# Side chains at a minibinder's interface with a DsbA-like protein

The surface this minibinder covers has two main parts: a largely helical patch, and an exposed strand with its neighbouring loops and helix. Both belong to the target, a DSBA-like thioredoxin domain-containing protein from Gammaproteobacteria. All structures and binding outcomes here are computed, not measured at the bench.

Target sequence: MADFRIDIICDTVCPWAYLGYSRLKQAMEQLGDDYRFDIRWQPLELHPEVSTQGQDRIEYLTSRFGSEERLNEADHALQQVGKEEGIEFNFSDKAIIPNTYLSHQLIHIANTKKLGTNLALALFHAYFSDAKDIGDVDVLAEIGKQAGLDEDAIEDAFTEETKVKVEKKLAQFKKLEIDSSPTYVINDQYVIQGPHQAKDFFKVIMDIAEKTPA

Starting binder, 91 residues: GKFKSYSLSSKEVKEYFEYLKEKIKNSSDEKEIIKYIKEAREIAEKFAVSFKLFNEIFDAVDKAIKKEKDEKHKKKIKNQLKFLLIYFYSA

Modelled complex:
Amino acid sequence: MADFRIDIICDTVCPWAYLGYSRLKQAMEQLGDDYRFDIRWQPLELHPEVSTQGQDRIEYLTSRFGSEERLNEADHALQQVGKEEGIEFNFSDKAIIPNTYLSHQLIHIANTKKLGTNLALALFHAYFSDAKDIGDVDVLAEIGKQAGLDEDAIEDAFTEETKVKVEKKLAQFKKLEIDSSPTYVINDQYVIQGPHQAKDFFKVIMDIAEKTPA
Amino acid sequence: GKFKSYSLSSKEVKEYFEYLKEKIKNSSDEKEIIKYIKEAREIAEKFAVSFKLFNEIFDAVDKAIKKEKDEKHKKKIKNQLKFLLIYFYSA
Repeated sequence: MADFRIDIICDTVCPWAYLGYSRLKQAMEQLGDDYRFDIRWQPLELHPEVSTQGQDRIEYLTSRFGSEERLNEADHALQQVGKEEGIEFNFSDKAIIPNTYLSHQLIHIANTKKLGTNLALALFHAYFSDAKDIGDVDVLAEIGKQAGLDEDAIEDAFTEETKVKVEKKLAQFKKLEIDSSPTYVINDQYVIQGPHQAKDFFKVIMDIAEKTPA
Repeated sequence: GKFKSYSLSSKEVKEYFEYLKEKIKNSSDEKEIIKYIKEAREIAEKFAVSFKLFNEIFDAVDKAIKKEKDEKHKKKIKNQLKFLLIYFYSA
């Protein structure tokens, strides 16, 4: 039985969701075997305007950052921060910003199989380290298989039924005014926004544990 | 909201970023400017910050760099600024 449920609302192209999980994992490890965690990965789209064909990463992010110089500086600094967490950020000149909707459909199914974290980490690695197009259904199917999903689960992920389930979750979070990635909801009661250091996650989890009857 | 928050509100984040922007704008001391950039990073690391607020801080720092006459001090400020840019990916 889990002592904590943590819903991680994020996008699969959010580098702070990737880094933030590394830091959350460190906090959970520091808490030791006294606590059990049920982690669920929930959808948010940073770039809902991106078509199913995706957009060139450099072109899209240069517009967002204001210049290619700022993007290059940010990429370099992100790579430094990534090294501190054991994460290798590799940005190909041919990289894209994908439409992430299908990746969220796959995560939705993975959550039901207790493989949500395995899949989320595989998607982050595929996108940020291997420069793969995680908007491509064939790429997603291979990642799902590698994360432990069977063929039936992968097929279920890419159905209209699952698309509608993701749509409902996106609408639900919008109504709750959850519009930033990453956002952490603990025990359906507490919210933490943004990436945190491991010590900050540790303090929040301990405070919540002290408020919860034994 | 529905939830008990461990994060600052959007209003509180905006107020603190506006404070930091004004402090950077009014400082001629490289060490003070770096201190305020580091405070902005701490907020961005822990709380959601809007695209507009980031751009306002970057503009203040760019102006401070242009005023700075010591190339070593400019380099130190620029190095700290790039670690604030990494929060644009999710802004």

Each trial edits the parent, meaning the best binder so far, and is compared with it.

## Trial 1: Leu81 to Tyr

Problem: Binder Leu81, in helix 4, has no steady contact with the target. What happens when it becomes Tyr?

Solution: The modelled interface improves, and the edit is carried forward. Tyr81 hydrogen-bonds to target Arg70. Its long, rigid side chain probably spans a gap that leucine cannot.

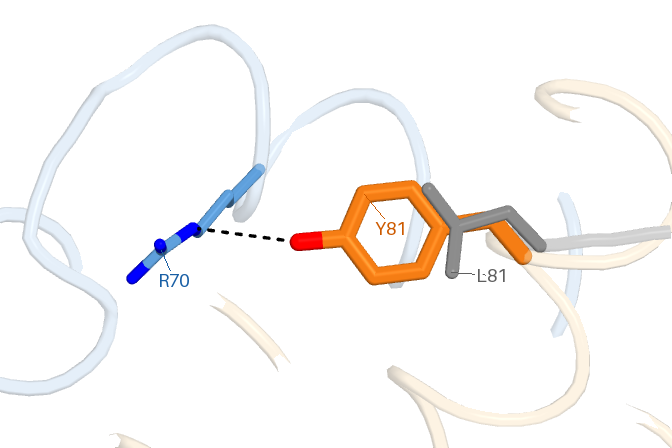
Leu81 to Tyr beside target Arg70, with the old side chain gray, the new one orange and target residues blue. These views use one predicted model apiece and draw its polar contacts as dashes; some don't hold up in repeat predictions, and the text doesn't count them.

## Trial 2: Ala91 to Trp

Problem: The binder's terminal Ala91 hydrogen-bonds through its backbone to target Arg64. How does Trp fare here?

Solution: It is a far poorer predicted binder, so the parent stays. Trp91 only grazes target Leu46 and Arg64, and the hydrogen bond disappears. The bulky ring may displace the chain end without finding a pocket.

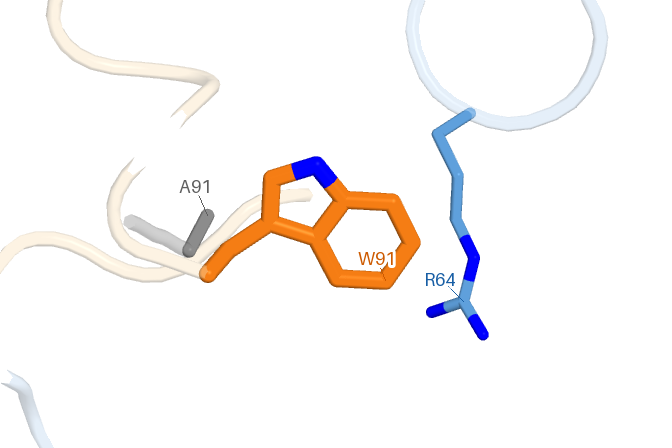
Ala91 to Trp, with target Arg64.

## Trial 3: Glu45 to Leu and Ile86 to Trp

Problem: Binder Glu45, in helix 2, forms a salt bridge with target Arg23 and hydrogen bonds with His196 and Q197's side of the same loop. Binder Ile86, in helix 4, nestles among target Trp16, Ala74, Ala77 and Leu78. What follows from Leu45 and Trp86 together?

Solution: The pair underperforms badly in silico and is dropped. The binder cannot be placed reliably, leaving its contacts unknown. Crowding by tryptophan and loss of glutamate's polar bonds are both plausible causes, but the trial cannot separate them.

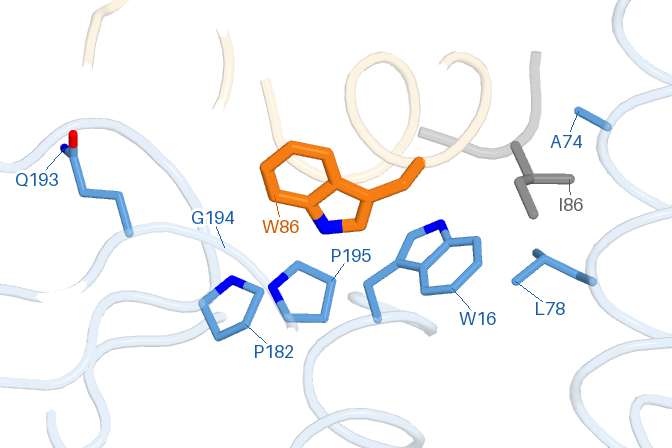
Ile86 to Trp, with target Trp16, Ala74, Leu78, Pro182, Gln193, Gly194 and Pro195.

## Trial 4: Lys46 to His

Problem: Binder Lys46, in helix 2, rests against target His196 and hydrogen-bonds to it through the backbone. What does His do?

Solution: Predicted binding is about the same, and the parent stays. His46 keeps both contacts and hydrogen-bonds to target Asp200. That gain may be offset at binder Glu45, which loses its salt bridge and nears the like-charged Asp200.

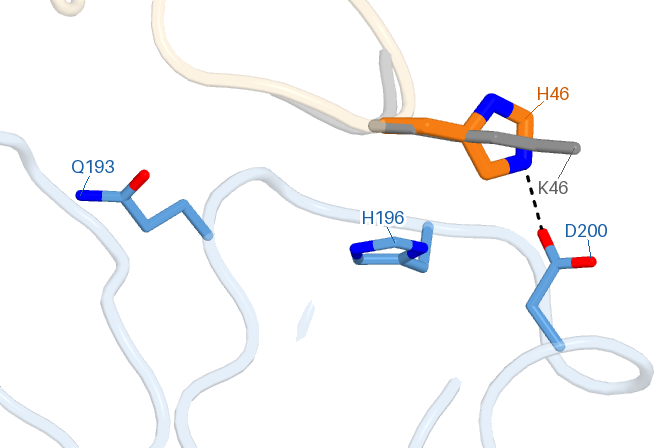
Lys46 to His, with target Gln193, His196 and Asp200.

## Trial 5: Tyr81 to Gln

Problem: Binder Tyr81 hydrogen-bonds to target Arg70. How does Gln, also polar, compare?

Solution: The modelled interface deteriorates sharply, so Tyr remains. Gln81 finds no lasting partner, and neighbouring binder Lys82 loses contact with target Ala77. Polarity alone seems insufficient without tyrosine's reach and bulk.

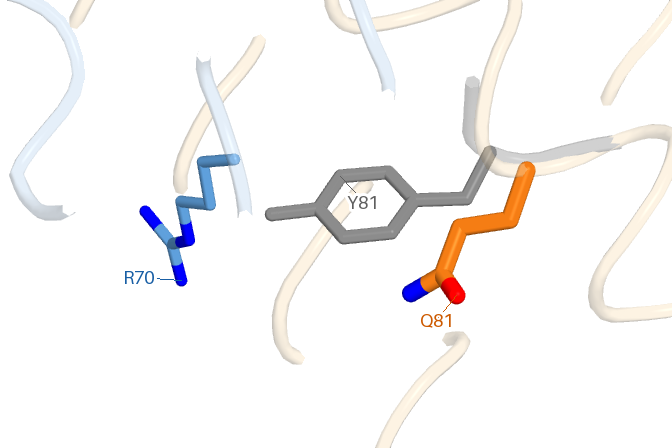
Tyr81 to Gln, with target Arg70.

## Trial 6: Tyr87 to Ile

Problem: Binder Tyr87, in helix 4, lies against target Trp16. What is the effect of Ile?

Solution: The edit is expected to hurt greatly and is discarded. Ile87 scarcely reaches Trp16, and distant binder Tyr6 loses its contacts with target Asp207 and Ile208. Despite new contacts elsewhere in helix 4, a short, branched side chain apparently cannot replace a broad aromatic face.

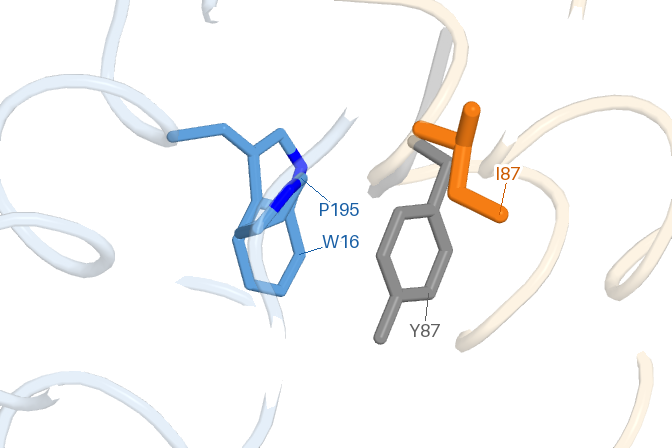
Tyr87 to Ile, with target Trp16 and Pro195.

## Trial 7: Tyr89 to Leu

Problem: Binder Tyr89, in helix 4, sits among target Pro15, Leu61, Phe65, Ala74 and Leu78, hydrogen-bonding to Asp75 and the backbone of Ala74 and Asp75. How does Leu perform?

Solution: It underperforms in silico, and the parent stays. Leu89 retains target Pro15, Phe65 and Leu78 but loses the rest, including the hydrogen bonds. This pocket seems to suit a hydrophobic ring with a polar tip.

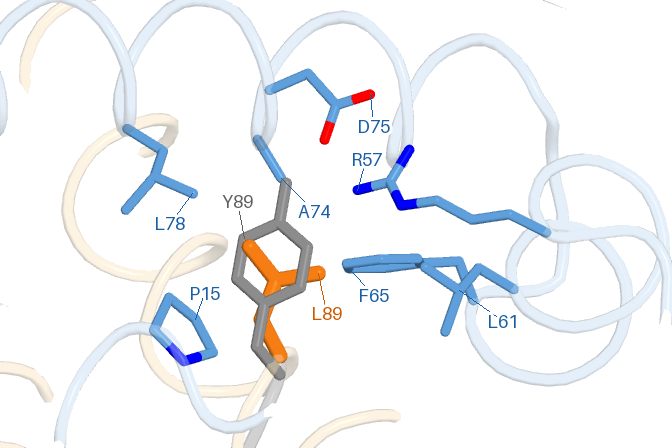
Tyr89 to Leu, with target Pro15, Arg57, Leu61, Phe65, Ala74, Asp75 and Leu78.

## Trial 8: Tyr81 to Thr

Problem: What happens when binder Tyr81, the partner of target Arg70, becomes Thr, which also carries a hydroxyl?

Solution: The result is a poorer predicted binder and is not kept. Thr81 makes no stable target contact, probably because its hydroxyl sits too near the backbone. Like Leu and Gln, it lacks tyrosine's long ring.

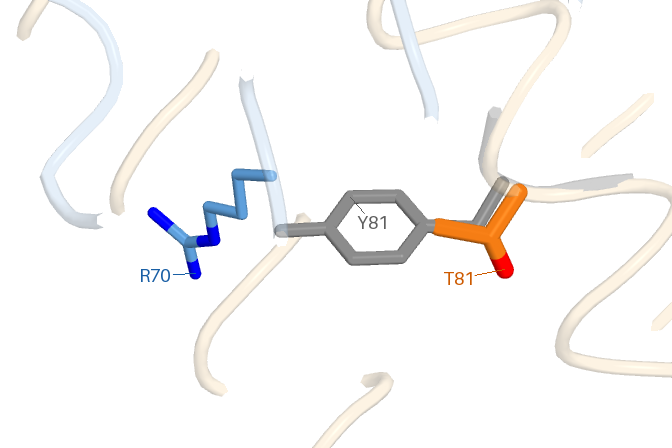
Tyr81 to Thr, with target Arg70.

## Trial 9: Lys46 to Asn

Problem: Binder Lys46 meets target His196 through packing and a backbone hydrogen bond. What does Asn change?

Solution: The variant roughly ties in silico, so Lys remains. Asn46 still touches and hydrogen-bonds to His196, although binder Phe3 loses some packing. Lys, His and Asn all maintain contact with His196, which may explain the tolerance.

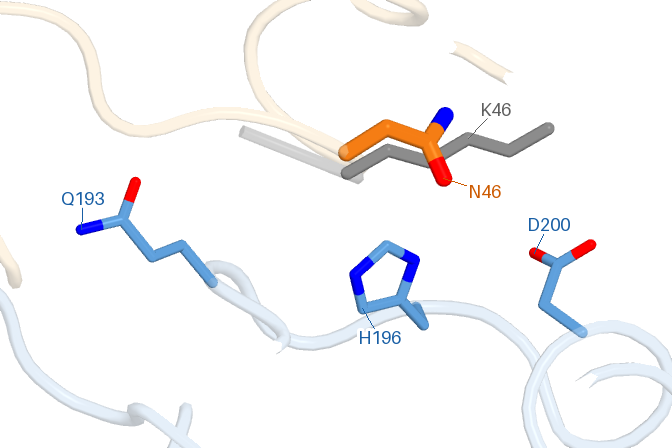
Lys46 to Asn, with target Gln193, His196 and Asp200.

## Trial 10: Phe51 to Arg

Problem: Binder Phe51, in helix 3, leans on target Arg64. How does Arg fare in its place?

Solution: It outperforms the parent in silico and is carried forward. Arg51 puts its positive charge near Arg64, which would ordinarily be unfavorable. The contacts do not explain this gain.

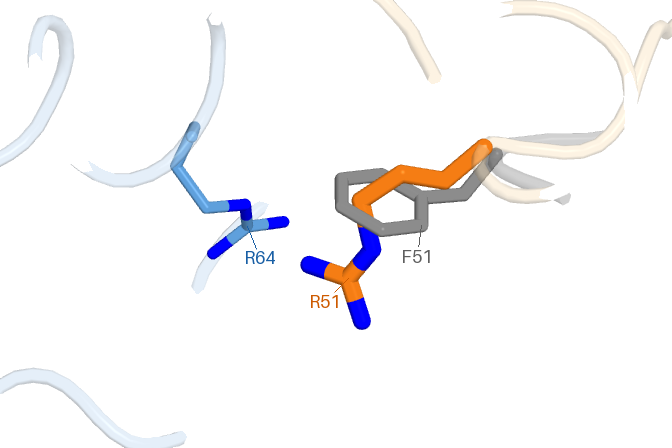
Phe51 to Arg, with target Arg64.

## Trial 11: Phe47 to Asn and Asn55 to Leu

Problem: Binder Phe47, in a loop, brushes target Gln193, while binder Asn55, in helix 3, skims target Arg64, Phe65 and Arg70. What do Asn47 and Leu55 do together?

Solution: They give a better predicted binder, which becomes the parent. Asn47 forms a backbone-to-backbone hydrogen bond with Gln193, while Leu55's contacts remain faint. Binder Lys46 gains a salt bridge to target Asp200, and binder Tyr87 reaches target Pro195. The loop may sit more snugly, but neither edit can be credited alone.

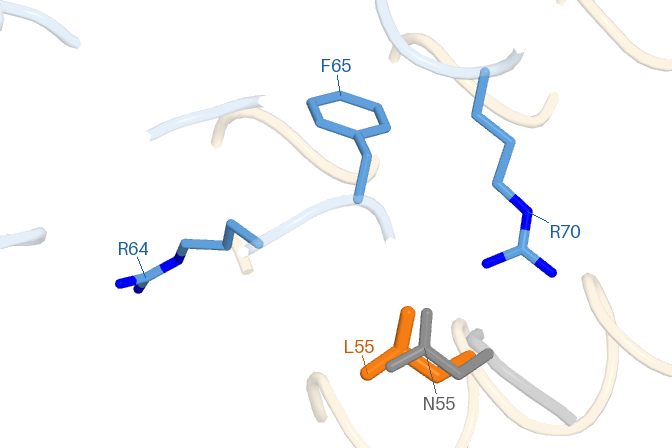
Asn55 to Leu, with target Arg64, Phe65 and Arg70.

## Trial 12: Tyr6 to Leu

Problem: Tyr6, in the binder's N-terminal loop, touches target Tyr190, Ile192, Val204, Asp207 and Ile208, hydrogen-bonds to Lys211 and pairs backbones with Val191. How does Leu compare?

Solution: Predicted binding hardly moves, and the parent stays. Leu6 keeps only target Tyr190, Ile192 and the backbone pairing, suggesting that these strand contacts matter most here. Binder Tyr81 also loses its bond to target Arg70, so that bond may not be its whole contribution.

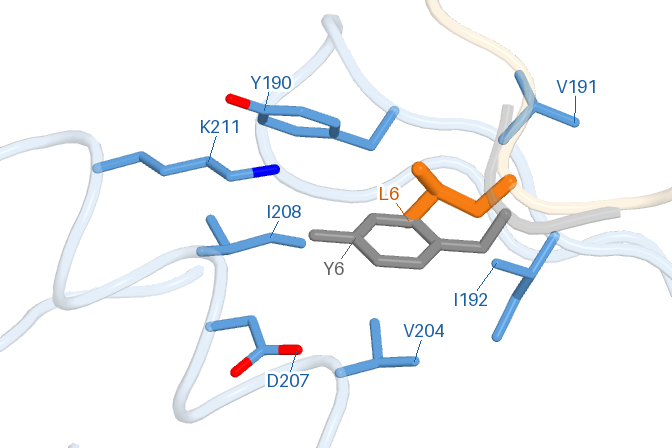
Tyr6 to Leu, with target Tyr190, Val191, Ile192, Val204, Asp207, Ile208 and Lys211.

## Trial 13: Ser5 to Tyr and Ser7 to Asn

Problem: In the same loop, binder Ser5 grazes target Val191, and binder Ser7 touches target Gln193 and hydrogen-bonds to its backbone. What comes of Tyr5 with Asn7?

Solution: The pair is expected to make little difference and is not kept. Tyr5 settles against Val191, while Asn7 preserves serine's contacts and adds target Ile192. Losses may cancel these gains, as binder Phe3 sheds some packing and binder Asn47 loses its backbone bond.

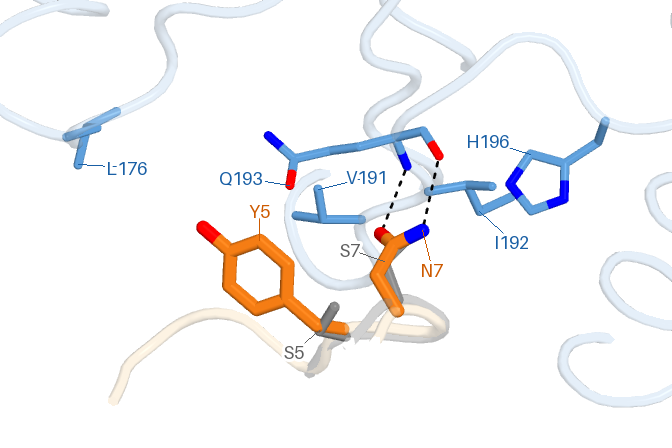
Ser5 to Tyr and Ser7 to Asn, with target Leu176, Val191, Ile192, Gln193 and His196.

## Trial 14: Phe88 to Val

Problem: Binder Phe88, in helix 4, covers target Arg64 and Phe65. What happens with Val?

Solution: The two perform about equally in silico, and Phe remains. Val88 keeps only Phe65, which binder Leu55 now also contacts, perhaps compensating for the missing ring.

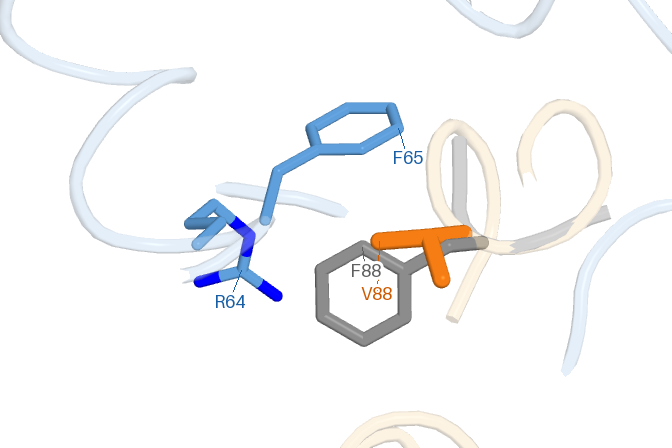
Phe88 to Val, with target Arg64 and Phe65.

## Trial 15: Arg51 to Gly and Leu55 to Pro

Problem: In the current parent, binder Arg51 lies along target Arg64 and hydrogen-bonds to the backbone of target Leu46. Binder Leu55 lightly touches target Arg64, Phe65 and Arg70. What do Gly51 and Pro55 bring?

Solution: The modelled interface deteriorates severely, and both edits are dropped. Gly51 has no steady target contact, Pro55 merely skims Arg70, and binder Phe88 loses its packing. Glycine and proline both tend to destabilize helices, so either or both may unsettle helix 3.

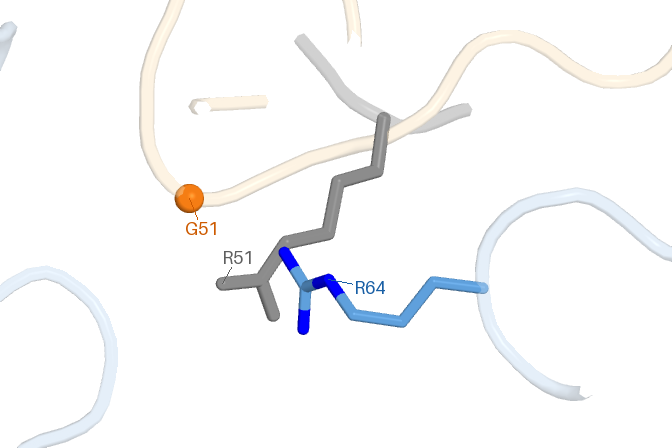
Arg51 to Gly beside target Arg64, with the old binder superimposed on the new pose.

## Trial 16: Phe3 to Tyr

Problem: Phe3, in the binder's N-terminal loop, contacts target Leu176, Val185, Asp188, Gln189 and Val191. What does Tyr's extra hydroxyl do?

Solution: Predicted binding is essentially unchanged, and the parent stays. Tyr3 keeps those contacts, adds target Ile178 and hydrogen-bonds to Asp188, while binder Tyr81 loses its bond to target Arg70. The new bond may simply replace one to water.

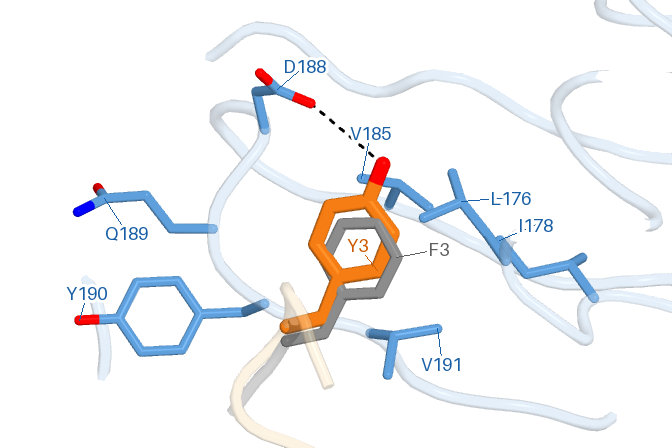
Phe3 to Tyr, with target Leu176, Ile178, Val185, Asp188, Gln189, Tyr190 and Val191.

## What does this target want from a binder?

The best design comes from trial 11 and is a far better predicted binder than the start. It carries Phe47 to Asn, Phe51 to Arg, Asn55 to Leu and Leu81 to Tyr.

Final binder: GKFKSYSLSSKEVKEYFEYLKEKIKNSSDEKEIIKYIKEAREIAEKNAVSRKLFLEIFDAVDKAIKKEKDEKHKKKIKNQYKFLLIYFYSA

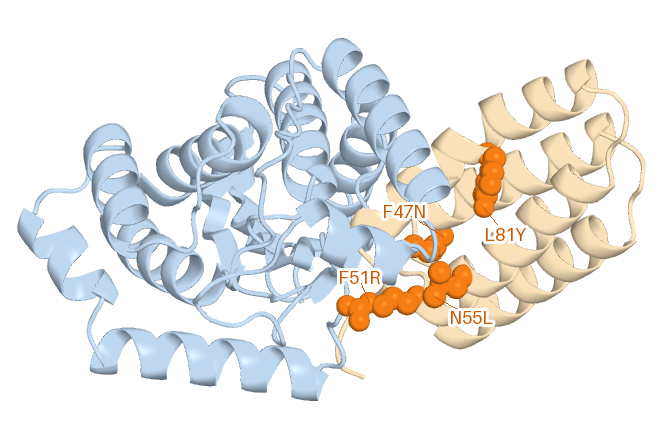
The final complex, with the target pale blue, the binder pale orange and side chains that differ from the start as orange spheres.

The predictions favor tyrosines along binder helix 4: Tyr81 reaching target Arg70, Tyr87 against target Trp16, and Tyr89 in the hydrophobic pocket beside target Asp75. They also favor binder Arg51 over Phe, and Asn47 with Leu55 as a pair.

Along the target strand, the models retain backbone pairing and accept Phe or Tyr at binder position 3 and Tyr or Leu at 6. Elsewhere, position 46 tolerates Lys, His or Asn, and 88 takes Phe or Val. Extra contacts at these sites bring no clear predicted gain.

The predictions disfavor smaller, nonaromatic replacements for the helix 4 tyrosines, Trp at position 91, Leu45 combined with Trp86, and Gly51 combined with Pro55.